The target was the sulfur carrier protein ThiS from Dermatophilaceae.

Target sequence: MPDPAHDHHLHAAPDEAPVDADPVGAVRVHVNDEPRTVATGTTCRDLVADLTGRAIGDDGRPLEGPGLGSALAVDGEVVPRGAWALTPLTDGARLEFVTAVQGG

Starting nanobody (VHH) sequence: QVQLVESGGGLVQAGGSLRLSCAASGRPISDFIMAWFRQAPGKEREFVAAVNLDGETYYADSVKGRFTISRDNAKNTVFLQMNSLKPEDTAVYYCAAFPPDYDYSDPDEDAYWGQGTQVTVSS

All structures and outcomes described here are predictions from models, and none was checked by experiment.

The first mutant carried L53→D in the binder's CDR2, where leucine had rested against target A100 and V101 and shared a backbone hydrogen bond with A100. The modelled interface improved greatly, and this mutant became the reference, the best design so far and the basis for further substitutions. Aspartate stayed against A100 and hydrogen-bonded to the backbone of V101. A short polar side chain probably suited the exposed main chain of this target loop better than a hydrophobic one.

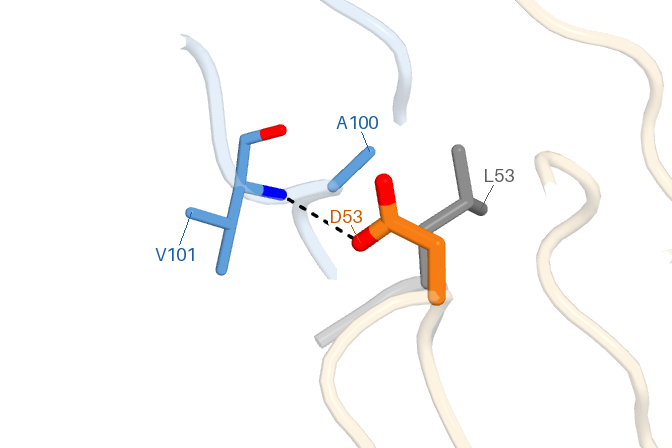
L53→D beside target A100 and V101, with the old side chain in gray, the new one in orange and target residues in blue. Each close-up shows one of several predicted models, with close polar atoms joined by dashes; the discussion ignores those that don't recur across predictions.

A50→T changed a CDR2 alanine that only grazed target V98. The mutant ranked far lower than the reference and was dropped. It could not be placed reliably on the target, so its contacts were unknown. There may have been too little room for a branched side chain, or no partner for a hydroxyl next to the valine.

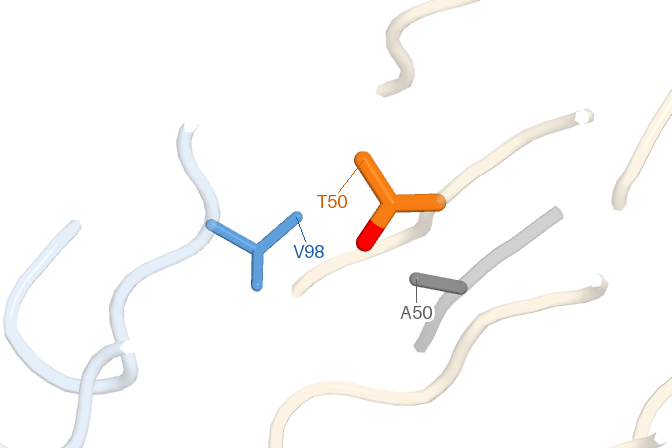
A50→T near target V98.

In CDR3, P100→I was combined with Y102→G. In the reference, the proline had no consistent contact with the target, and the tyrosine lightly brushed target R61. Predicted affinity increased, and both substitutions were carried forward. Binder I100 packed against target A100, while G102 lay in faint contact with target G67, L68, G69 and R81. The backbone of binder Y104 also gained a hydrogen bond to target R61. Losing a rigid proline and a bulky ring may have let the loop settle against the target, although neither change was tested alone.

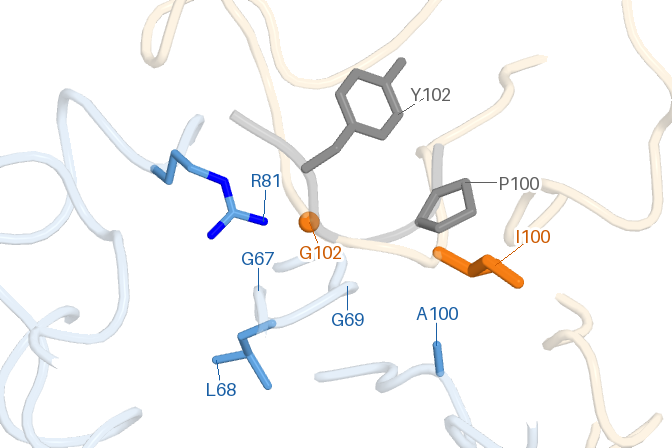
P100→I and Y102→G with target G67, L68, G69, R81 and A100.

A50→S and D54→L were made together in CDR2, where the alanine just reached target V98 and the aspartate lay against target V101. The modelled interface deteriorated severely, and the reference was kept. No dependable binding arrangement emerged. As with threonine, a hydroxyl at binder position 50 may have been poorly tolerated, but the leucine could equally have been responsible.

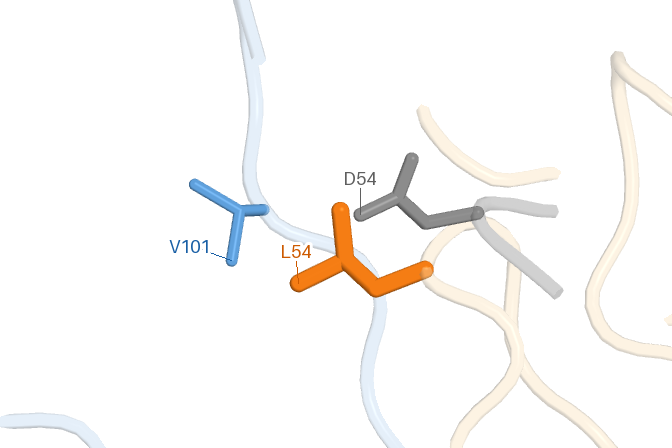
D54→L beside target V101.

D53→Y replaced the CDR2 aspartate that packed against target A100 and V101 and hydrogen-bonded to the V101 backbone. Predicted affinity decreased sharply, so aspartate stayed. Tyrosine kept only the packing with A100, and the bond from binder Y104 to target R61 also disappeared. Taken with the original leucine, this suggested that the site preferred a compact hydrogen-bond acceptor to a larger, more hydrophobic group.

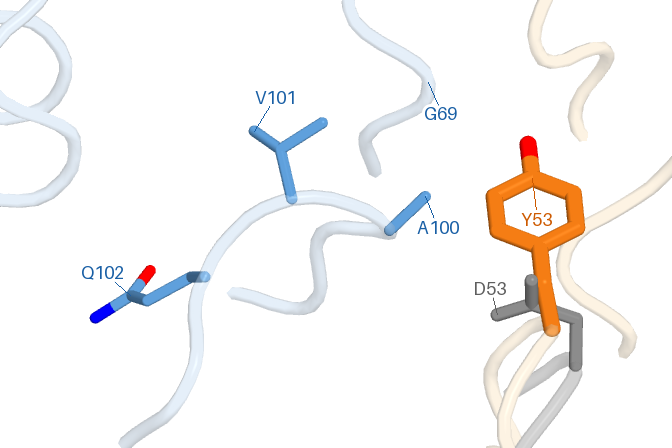
D53→Y with target G69, A100, V101 and Q102.

The neighboring CDR2 substitution N52→L altered an asparagine that hydrogen-bonded to the backbone of target T99. This mutant ranked much lower and was set aside. Leucine packed against target V98 and A100, but the bond to T99 was gone, as was the backbone bond between binder F47 and target G76. The added hydrophobic contact apparently could not replace a polar link that helped align the two proteins.

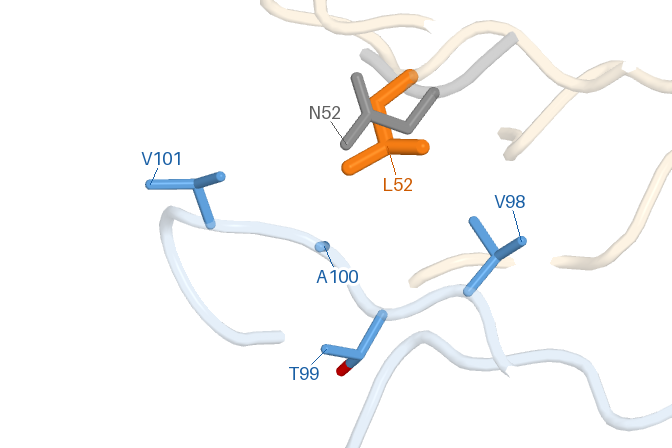
N52→L alongside target V98, T99, A100 and V101.

D101→Q removed a negative charge from CDR3, at a residue in marginal contact with target G67, L68, G69 and Q102. A large decrease in predicted affinity followed, and the reference stood. Glutamine retained only a light touch on target Q102. Such faint contacts did not explain the size of the effect, though the aspartate may have helped shape its own loop.

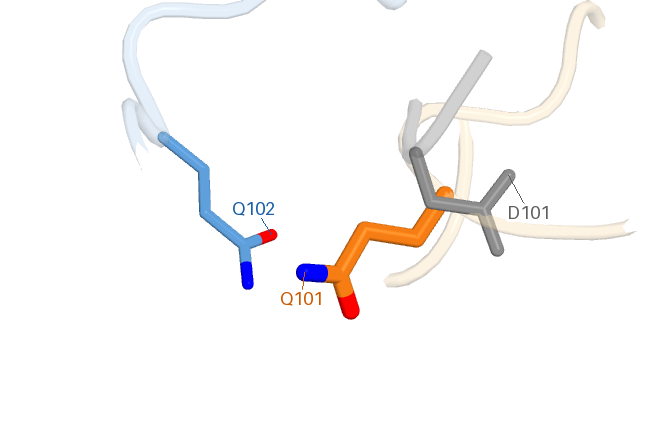
D101→Q near target Q102.

In CDR1, I33→V shortened an isoleucine nestled among target S70, V98, T99 and A100. The modelled interface deteriorated markedly, and the substitution was discarded. Valine still reached V98 and A100 but no longer packed against S70 or T99. Being one carbon smaller, it probably left a gap against these adjoining target strands.

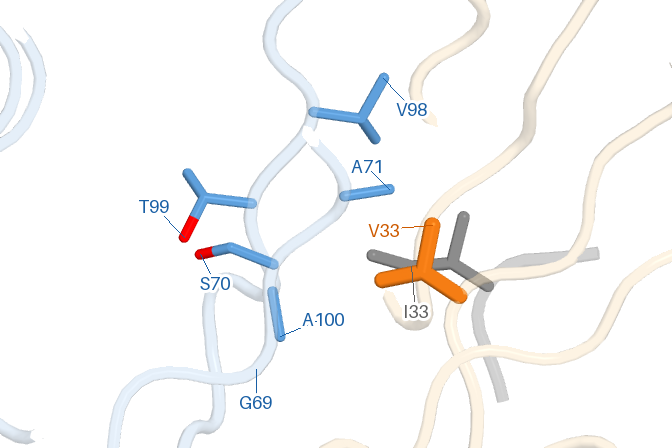
I33→V among target G69, S70, A71, V98, T99 and A100.

Another mutant paired Y58→H in CDR2 with I100→V in CDR3. The tyrosine had rested on target N32 and V98, and the isoleucine on target A100. The pair ranked lower and was not kept. Histidine held on to V98 but lost N32, while valine still met A100. Both replacements were smaller, so reduced packing was a plausible cause, but their separate effects were unknown.

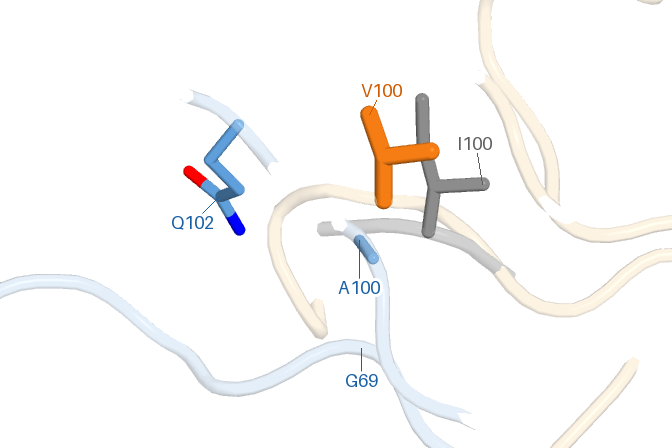
I100→V with target G69, A100 and Q102.

D108→E lengthened an acidic CDR3 side chain that skimmed target P80 and G82. Predicted affinity decreased steeply, leaving the reference unchanged. Glutamate found no stable partner on the target, and binder Y104 lost its backbone bond to target R61. A longer, more flexible charged group may have unsettled the loop, although the contacts accounted only partly for so large a loss.

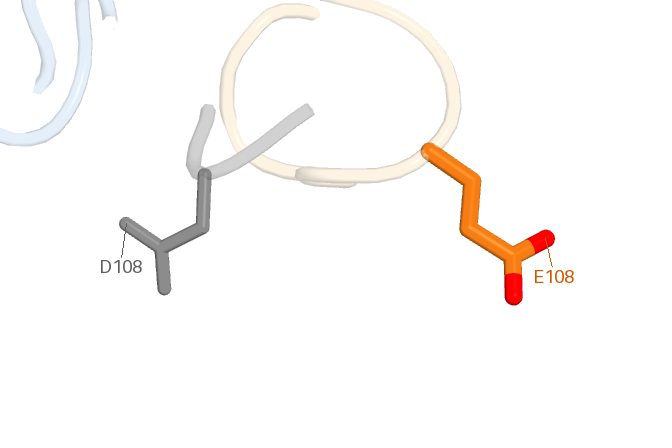
D108→E, with no target residue near enough to be drawn.

F98→G and G102→Y took an aromatic ring from one CDR3 position and returned the starting tyrosine to another. The phenylalanine had sat against target A71 and V78, and the glycine had brushed target G67, L68, G69 and R81. The modelled interface deteriorated greatly, and neither substitution was adopted. The mutant's position on the target was too uncertain for contacts to be assigned. Glycine at binder position 98 may have left a hydrophobic gap, or tyrosine at 102 may have crowded the loop, but the two effects could not be separated.

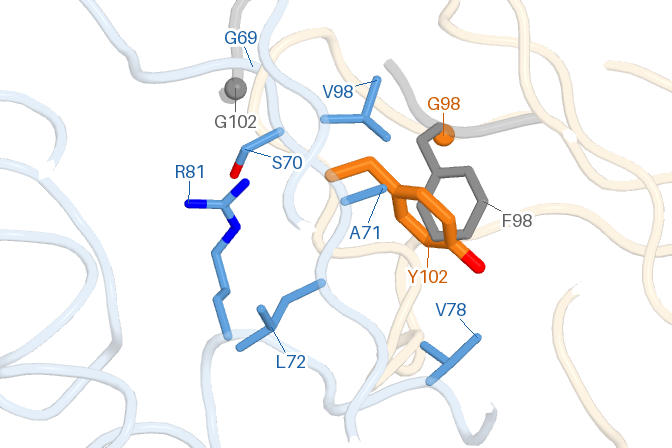
F98→G and G102→Y, superimposed on the reference's pose, with target G69, S70, A71, L72, V78, R81 and V98.

A111→V enlarged a CDR3 residue that had no regular contact with the target. The result ranked lower, and alanine was retained. Valine did not engage the target either. Elsewhere, the backbone of binder P99 gained a hydrogen bond to target R81, while that of binder Y104 lost its bond to target R61. The effect was presumably indirect, perhaps through the conformation of CDR3.

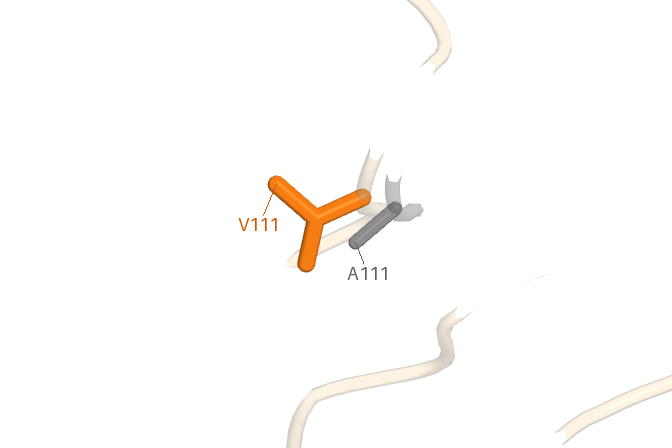
A111→V, with no target residue within drawing range.

S105→D and P107→A came together in CDR3. The serine had made glancing contact with target R61, and the proline shared a backbone hydrogen bond with target G82. Predicted affinity was essentially unchanged, and the reference remained in place. Neither new residue held a lasting contact. Binder G102 and Y104 gained hydrogen bonds to target R81 and S70, respectively, but Y104 lost its bond to target R61 and binder D110 lost its salt bridge with R81. These gains and losses may have roughly cancelled.

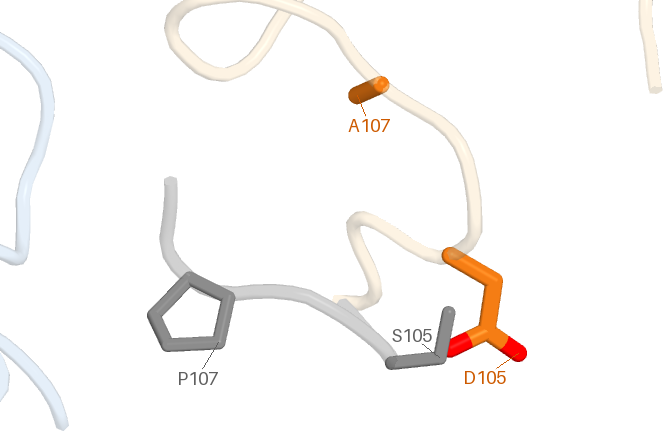
S105→D and P107→A, with no target residue close enough to appear.

I33→L exchanged the CDR1 isoleucine, which packed against target S70, V98, T99 and A100, for its isomer. The mutant ranked far lower and was rejected. Leucine lay against target G69 and S70 instead, the binder shifted on the target, and the backbone bond between binder F47 and target G76 was lost. Together with the valine result, this implied that the site was sensitive to both side-chain size and the position of the branch.

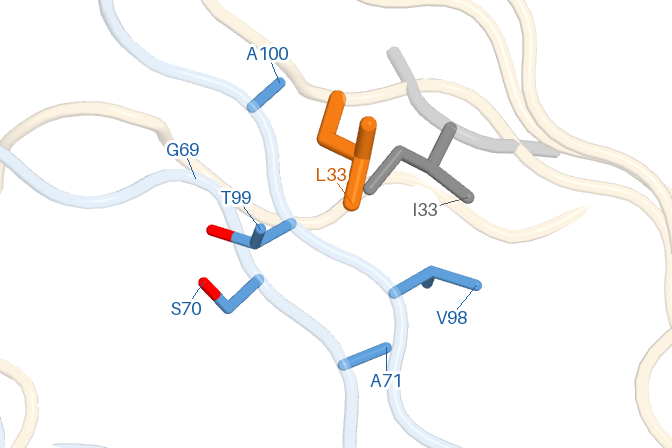
I33→L among target G69, S70, A71, V98, T99 and A100.

D108→W put a large aromatic side chain in place of the CDR3 aspartate that lightly touched target P80 and G82. The modelled interface improved, and the mutant became the reference. Tryptophan packed against the helical target residues G82, A83 and L86. Next to it, binder P107 gained packing with target D59 and R81 and a backbone hydrogen bond with R81. The indole ring probably covered a largely nonpolar patch that neither aspartate nor glutamate could use.

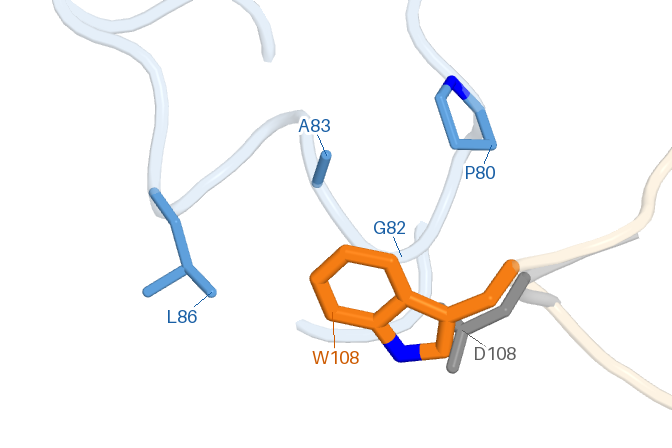
D108→W with target P80, G82, A83 and L86.

Y58→S in CDR2 and Y104→L in CDR3 replaced two binder tyrosines at once. Y58 had lain against target N32 and V98. Y104 had packed against target R61 and R81, hydrogen-bonded to the backbone of target D59, and bonded to R61 through its own backbone. Predicted affinity decreased, so both tyrosines were kept. Serine traded the packing for a hydrogen bond to target E96, and leucine made only backbone hydrogen bonds, to R61 and R81. The new polar links seemingly did not make up for the lost aromatic surface, though the cost could not be assigned to either position.

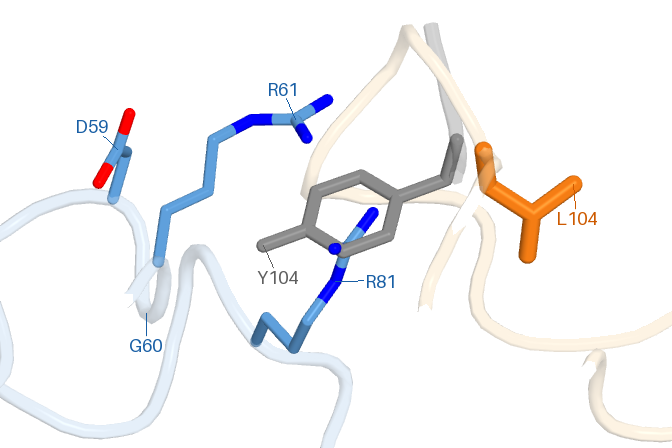
Y104→L with target D59, G60, R61 and R81.

The best design overall carried L53→D, P100→I, Y102→G and D108→W. It ranked far higher than the starting nanobody, and its interface was predicted with confidence.

Final sequence: QVQLVESGGGLVQAGGSLRLSCAASGRPISDFIMAWFRQAPGKEREFVAAVNDDGETYYADSVKGRFTISRDNAKNTVFLQMNSLKPEDTAVYYCAAFPIDGDYSDPWEDAYWGQGTQVTVSS

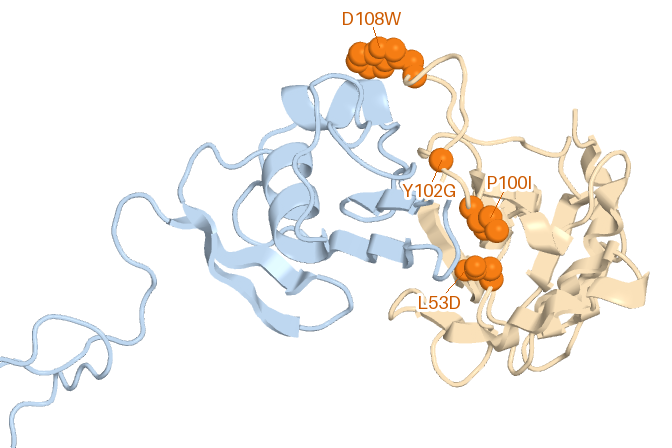
The whole final complex, with the target in pale blue, the binder in pale orange and the side chains that differ from the start as orange spheres.

The predictions favored a binder that fitted closely along target V98 to Q102, packing against the side chains and hydrogen-bonding to the backbone. On the binder, this meant isoleucine at position 33, a small alanine at 50, and compact polar residues at 52 and 53, namely asparagine and aspartate. In CDR3, they favored isoleucine at 100 together with glycine at 102, and a large aromatic residue at 108 to cover target G82, A83 and L86.

Other contacts supported the modelled interface without being tested individually. Binder Y58 lay on target N32 and V98, binder F98 on target A71 and V78, and binder Y104 on target R61 and R81. Framework residues F37 and F47 added packing, and binder D61, K64 and D110 formed salt bridges with target R94, D33 and R81, respectively.

The changes that the predictions disfavored in the binder were a shorter or differently branched side chain at 33, threonine at 50, bulky hydrophobic residues at 52 or 53, and glutamate at 108. Mutants that replaced Y58, F98 or Y104 also ranked lower, always alongside a second substitution. Binder D101 and A111 were better retained than replaced by glutamine and valine, so having little contact with this target did not make a position safe to change.